The surface this binder covers is mostly β-strand, with exposed backbone groups and nonpolar side chains, bordered by loops and a stretch of helix that carry several charges. It belongs to a DUF559 domain-containing protein from Acinetobacter, and the binder is a 90-residue minibinder. Every structure and binding outcome here is a computational prediction, and none comes from an experiment.

Target sequence: MNICIGGDLDGRVIVLDKPCFNAKKVNKTKAENYIKQMYVIHGDVYYFWRDAELKLLEVTQRIEILLAKTKRKSI

Starting binder sequence: ISMDPLVRMVQKVFARAMRGARGATARQLLRLFKPGLVEEIARLEAGPDGGSQDTREAIAFFRRMIPMPLSELDRVLEERMHVVVKPRPQ

Modelled complex:
């Protein structure tokens, strides 16, 4: 899914084959660092860009909400 | 070795090991990760950079993960490799 969670790029899709990136790469006025966060749920792999300033628990809660919405829409 | 390249390697090993593991439990996924590490060590040793210090340090880190109890492996993956195998809460 490669969606940014938190920061100024929140909700944007960034496709990069890198472990991290700085928001300046997308918008010169931005400074947040994003970390590629991997989730593995029953053999399904999901990737997100986590704002490095957010705690993992908060990011996980946001992702759970997002995945629940995606499953409902795909039905 | 920088942690960023190592994180990328671990995530790719895990993703490769997970192919076809649909419906598996968290413990089953963690058990599949260990053979994946063994395969990655072999690739790194056979590769063009197999003698480099960065490659040897990566291999040493992978070798430390292989004997870990599954609970410790899960903690290391979450805390250092940015991999959550069992997301909260369902």
């Amino acid at each position: 899914m490669n969606i940014c969670i938190g920061g100024d790029l929140d909700g944007r899709v960034i496709v990069l084959d890198k472990p991290c990136f700085n928001a300046k790469k997308v918008n010169k006025t931005k400074a947040e660092n994003y970390i590629k966060q991997m989730y593995v749920i029953h053999g399904d792999v999901y990737y997100f860009w986590r704002d490095a300033e957010l705690k993992l628990l908060e990011v996980t809660q946001r992702i759970e909400i997002l995945l629940a919405k995606t499953k409902r829409k795909s039905i | 070795i920088s942690m960023d390249p190592l994180v990328r390697m671990v995530q790719k090993v895990f993703a490769r090991a997970m192919r076809g593991a649909r419906g598996a439990t968290a413990r089953q996924l963690l058990r599949l990760f260990k053979p994946g590490l063994v395969e990655e060590i072999a690739r790194l040793e056979a590769g063009p950079d197999g003698g480099s210090q960065d490659t040897r340090e990566a291999i040493a880190f992978f070798r430390r993960m292989i004997p870990m109890p599954l609970s410790e492996l899960d903690r290391v993956l979450e805390e250092r490799m940015h991999v959550v195998v069992k997301p909260r809460p369902q």

In the starting model, the binder's first helix lies across target D17, P19, M38, V40 and V45, while a short binder strand around V84 pairs with the target strand at M38 and V40. Each mutant is built on the current lead, the best design so far, and compared with it. The starting design is the first lead.

The first mutant combines D4G, R22M and V84K, and its predicted binding outcome against the current lead is a large loss. In the lead, D4 of the first helix rests against target P19, and loop residue R22 only grazes target G43. Binder V84 makes backbone hydrogen bonds with target M38 and V40 while its side chain nestles against Y39 and L56. The mutant cannot be placed reliably on the target. A lysine charge in that nonpolar spot is a plausible cause, but the three substitutions cannot be separated.

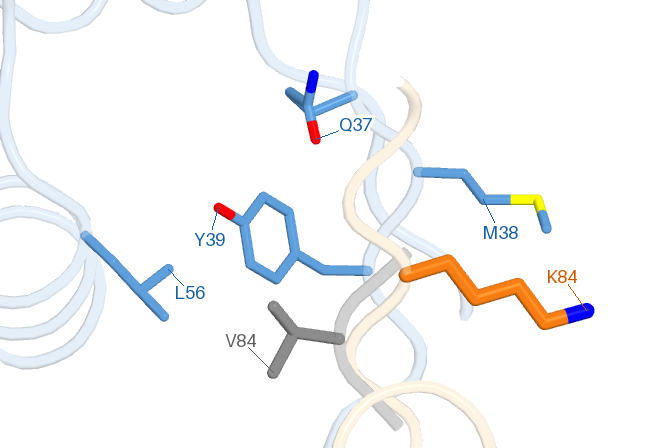
Binder V84K near target Q37, M38, Y39 and L56, with the old side chain in gray, the new one in orange and target residues in blue. In every panel, a dashed line is a polar contact in that particular model; the description keeps to bonds found in a majority of the models.

Bearing the G23Q substitution, the binder is predicted to bind much less strongly. Binder G23 sits in a loop, in faint contact with target H42, and the mutant has no dependable bound model. So small a contact does not explain the loss. Glycine allows backbone angles and close approaches that other residues resist, and the loop may need one of these.

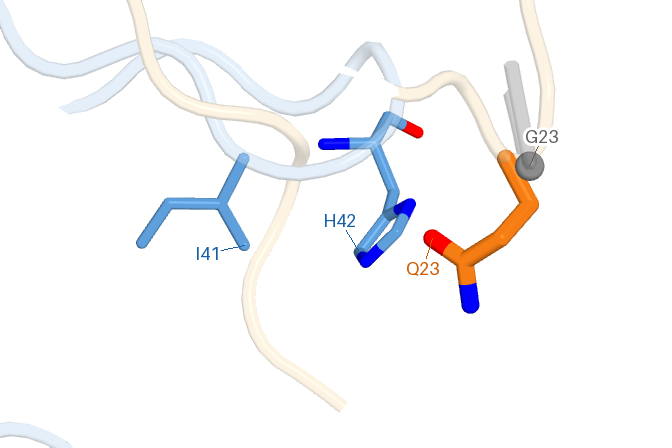
Binder G23Q, overlaid on the lead's pose, beside target I41 and H42.

Adding V84A to the binder is expected to weaken binding. Alanine can in principle make valine's backbone hydrogen bonds, but it offers less surface to target Y39 and L56 and is less inclined to form a strand. Either shortfall could matter, though the mutant's placement is too uncertain to tell.

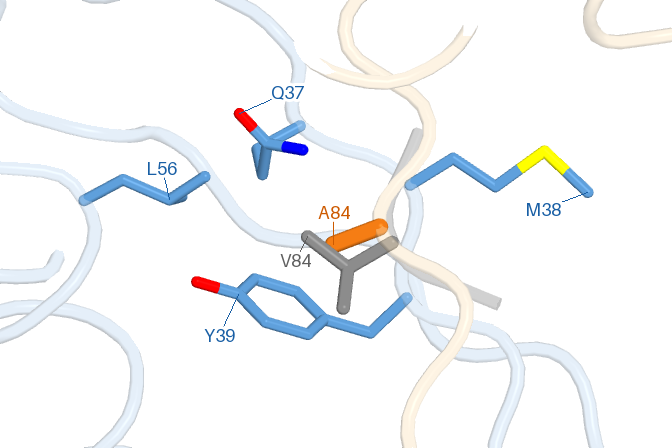
Binder V84A with target Q37, M38, Y39 and L56.

In the modelled complex, F14W together with G23L sharply reduces affinity. In the lead, F14 of the first helix lies against target M38 and V40, and no trustworthy arrangement emerges for the mutant. Tryptophan may be too bulky there, but the binder also loses its glycine beside target H42. Since replacing that glycine alone is already costly, this mutant says little about tryptophan.

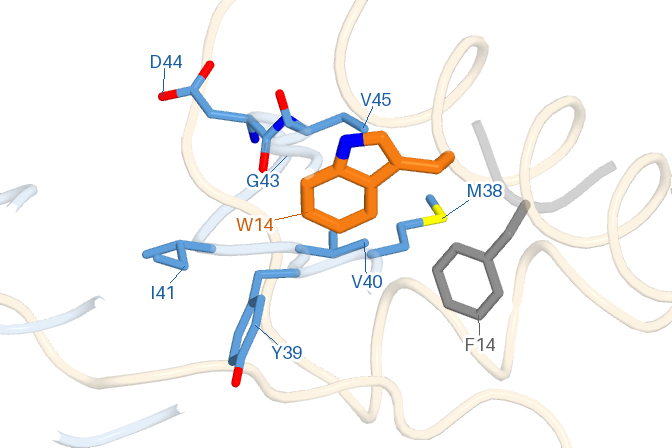
Binder F14W, overlaid on the lead's pose, among target residues including M38, V40 and V45.

For A15R, the computed outcome relative to the current lead is a loss of binding. Binder A15, in the first helix, just reaches target M38 and Y47. Where the arginine would settle is unresolved, but a long, charged side chain probably fits poorly beside these largely nonpolar residues. A position with little contact may still have little room.

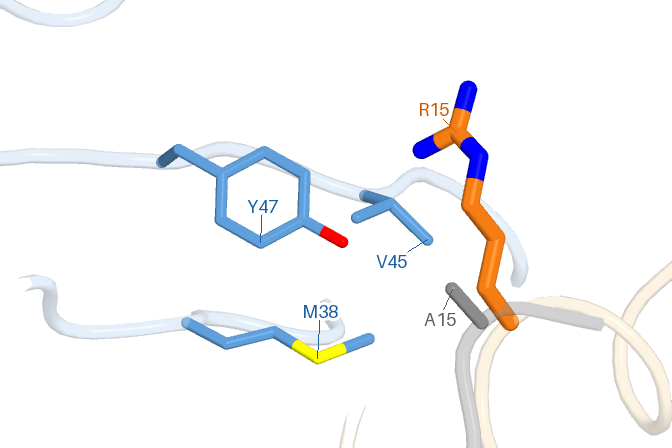
Binder A15R with target M38, V45 and Y47.

With E78W, the binder is predicted to hold the target less strongly. Binder E78, in the fourth helix, leans on target L56. Tryptophan might seem a better partner for leucine, yet the mutant has no well-defined binding position. The contacts leave the reason open, and one possibility is that the rigid ring is too large.

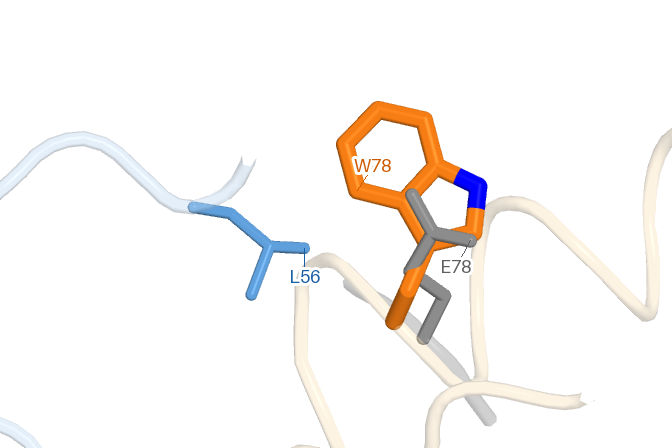
Binder E78W beside target L56.

Introducing R8M is expected to tighten binding. In the first helix, R8 forms a salt bridge with target D17 and touches P19. Methionine gives up the salt bridge and lies along target D17, K18 and P19. An exposed salt bridge often earns little because water competes for both charges, so broader contact with this loop may be worth more. This mutant becomes the current lead.

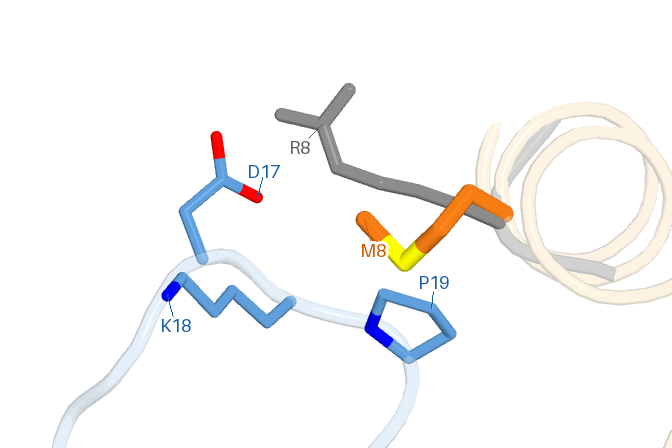
Binder R8M with target D17, K18 and P19.

The pairing of F14M and K86Q enhances predicted affinity. Binder M14 meets target M38 and V40, just as phenylalanine does. In the loop after the binder's strand, Q86 keeps the backbone hydrogen bond to target V40 but loses lysine's salt bridge to target E64. Binder R88 also loses contact with target H42. These contacts do not explain the gain, and neither substitution can be credited alone. Both pass into the current lead.

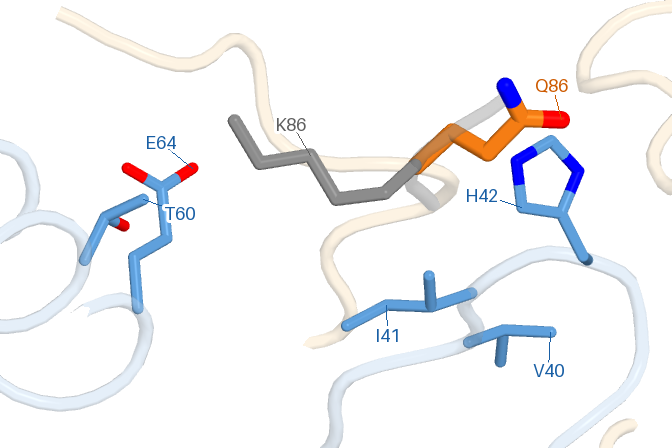
Binder K86Q with target V40, I41, H42, T60 and E64.

Set against that lead, the predicted binding outcome for V84E is a large loss. Valine's contacts with target Y39 and L56 give way to a complex that cannot be modelled with any certainty. The likely problem is the cost of stripping water from a carboxylate against a nonpolar patch. The alanine and lysine mutants also fit the idea that this site wants a substantial hydrophobic side chain.

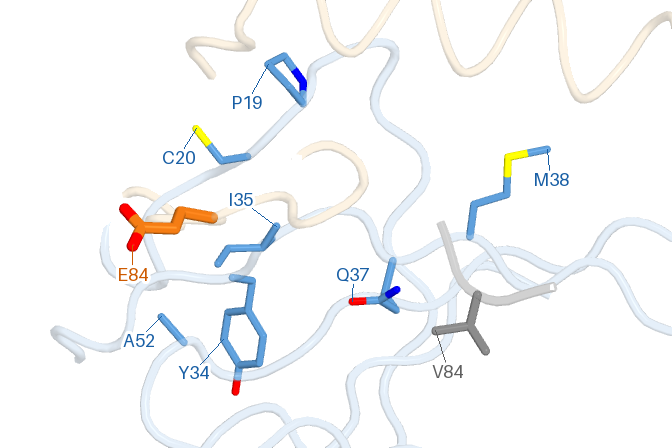
Binder V84E, overlaid on the lead's pose, with target residues including I35, Q37 and M38.

Carrying L29S, E78V and P87D, the binder is computed to bind more strongly. In the second helix, L29 skims target V40, H42 and G43, and serine stays marginally in touch with V40 and G43. Binder V78 has less contact with target L56 than glutamate has. Loop residue P87 sits against target Y39, I41 and T60, whereas D87 hydrogen-bonds through its backbone to target H42. Nearby, binder V85 gains contact with target V40, and binder Q86 gains a hydrogen bond to target E64. Removing proline may let this segment settle better, but no substitution is tested alone. All three are carried into the current lead.

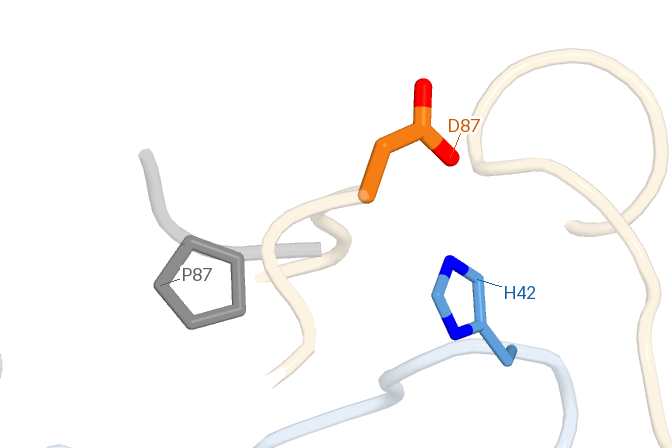
Binder P87D beside target H42, with the previous binder overlaid on the new pose.

Adding V83I, V84P and Q90N is predicted to make binding weaker. Binder I83 keeps the strand's contact with target M38, and the terminal residue 90 trades a glancing contact with target K71 for one with E64. Binder P84 still meets target Y39 and L56, but proline has no amide hydrogen, and the backbone hydrogen bond to target M38 disappears. Farther off, binder D4 and M8 lose contacts with the target's D17 to P19 loop, while binder I1 and M3 gain new target contacts. Broken strand pairing is a reasonable suspect, though it is not isolated.

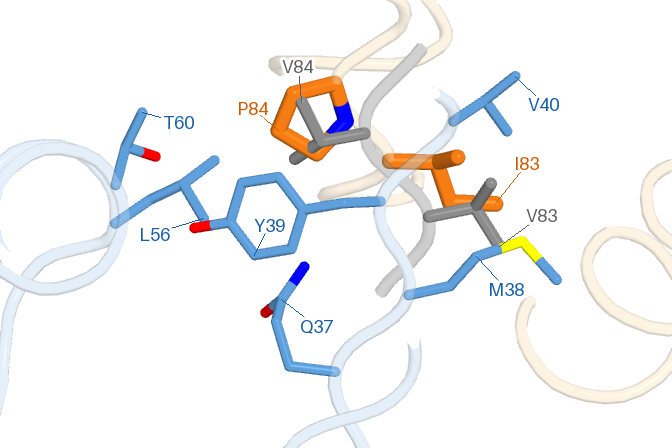
Binder V84P and V83I with target residues including M38, Y39, V40 and L56.

The combination of M14F, V85I and Q86I is roughly neutral for modelled affinity. Binder residue 14 still touches target M38 and V40, and residue 85 still touches V40. Binder I86 keeps the backbone bond to target V40 and the contact with I41, and exchanges the hydrogen bond to E64 for side-chain contact with Y39 and E64. Binder A15 also gains contact with target V45. Added nonpolar contact may offset the lost polar bond. The current lead stays as it is.

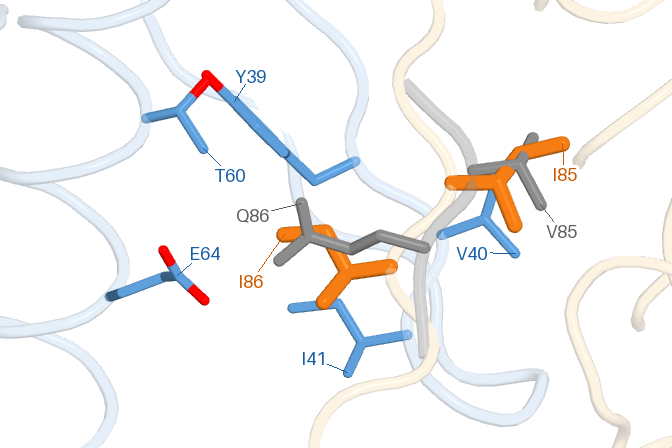
Binder Q86I and V85I with target Y39, V40, I41, T60 and E64.

The computed binding outcome for S29H, compared with the current lead, is a loss. Where serine hardly reaches the target, histidine presses against target V40, I41, H42 and G43 and hydrogen-bonds to the G43 backbone. Binder R88 gains contact with target I41, but binder D87 loses its bond to target H42. The larger side chain may disturb that neighbouring interaction, so more local contact need not mean a better interface.

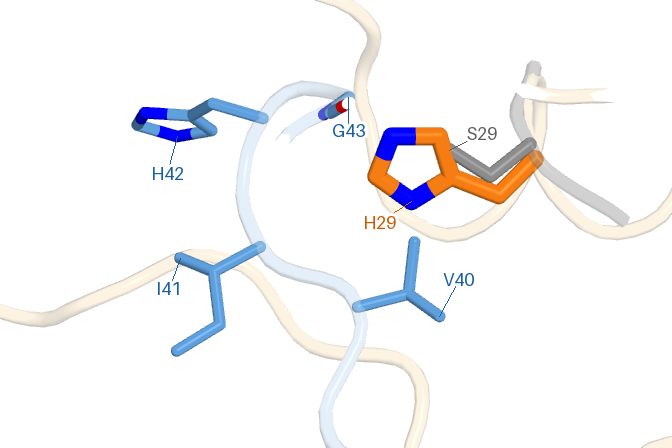
Binder S29H with target V40, I41, H42 and G43.

Bearing E57M, H82G and V84P, the binder is expected to bind far less strongly. In the lead, E57 of the third helix has no consistent contact with the target. Binder H82, just before the strand, lies against target I35 and Q37, and its backbone hydrogen-bonds to Q37 and M38. The mutant's bound geometry is unresolved. A flexible glycine and a proline so close together could undo the strand pairing, although an effect of E57M cannot be excluded.

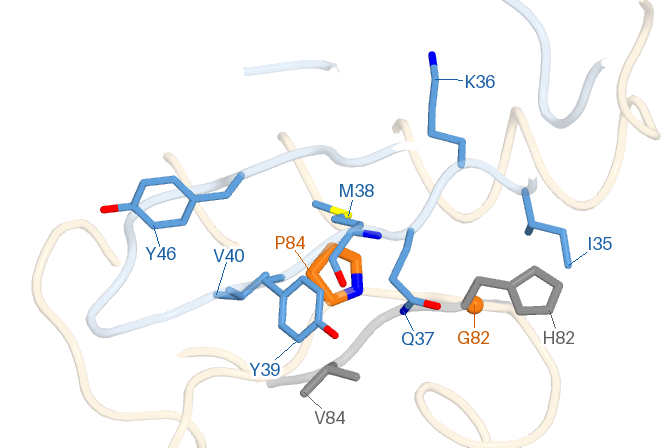
Binder H82G and V84P, overlaid on the lead's pose, with target residues including I35, Q37, M38 and Y39.

Introducing V84P with R88P is predicted to weaken binding greatly. Binder P84 again loses the backbone bond to target M38, and here loses target L56 too. In the following loop, P88 meets target H42 in place of arginine's slight contacts with I41 and E64. Binder Q86 gains a backbone bond to target H42 but lets go of I41 and E64, and binder D87 loses its bond to H42. Every mutant containing V84P fares worse, which suggests that proline harms the pairing, though it never appears alone.

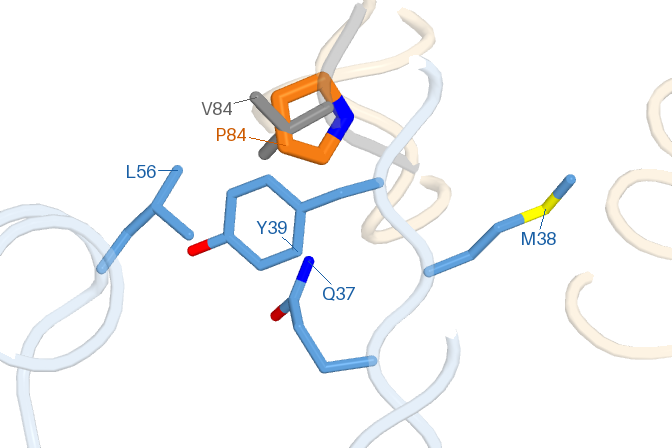
Binder V84P with target Q37, M38, Y39 and L56.

For the modelled complex, H82N is an essentially affinity-neutral change. Asparagine keeps histidine's contacts with target I35 and Q37, along with the backbone hydrogen bonds to Q37 and M38. The imidazole ring therefore seems dispensable when another side chain preserves those interactions. The substitution is not carried forward.

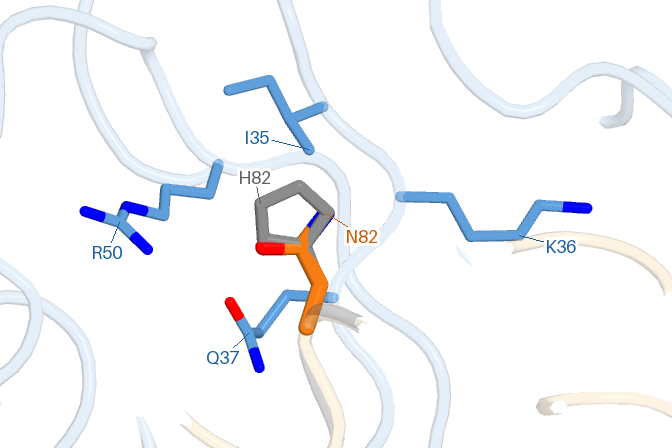
Binder H82N with target I35, K36, Q37 and R50.

The best design overall carries R8M, F14M, L29S, E78V, K86Q and P87D. It is predicted to bind far better than the starting design, and its interface is modelled with confidence.

Final binder sequence: ISMDPLVMMVQKVMARAMRGARGATARQSLRLFKPGLVEEIARLEAGPDGGSQDTREAIAFFRRMIPMPLSELDRVLVERMHVVVQDRPQ

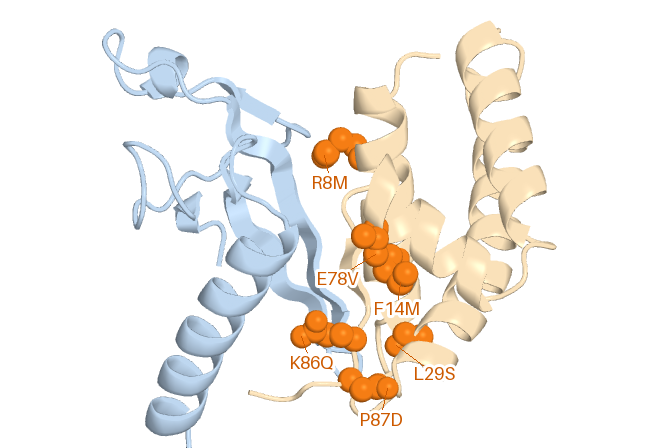
The whole final complex, with the target in pale blue, the binder in pale orange and side chains that differ from the start as orange spheres.

The predictions favor a binder whose residues 82 to 87 run along target Q37 to H42, held by backbone hydrogen bonds. At binder position 84, against target Y39 and L56, they favor valine, which is nonpolar and suited to a strand. Valines at 83 and 85 cover target M38 and V40. Binder position 82 accepts histidine or asparagine, and 86 accommodates glutamine or, alongside other substitutions, isoleucine. Aspartate at 87 belongs to a favorable combination that brings the backbone to target H42.

On the binder's first helix, the predictions favor methionine at 8 along target D17 to P19, with D4 beside P19 and Q11 hydrogen-bonded to the target K36 backbone. Methionine or phenylalanine at 14 and methionine at 18 cover the nonpolar patch of target M38, V40 and V45. Near the target's H42 loop, the preference is for glycine at binder position 23 and serine over histidine at 29. The changes they disfavor in the binder are a charge, alanine or probably proline at 84, replacement of G23, arginine at 15 and tryptophan at 78.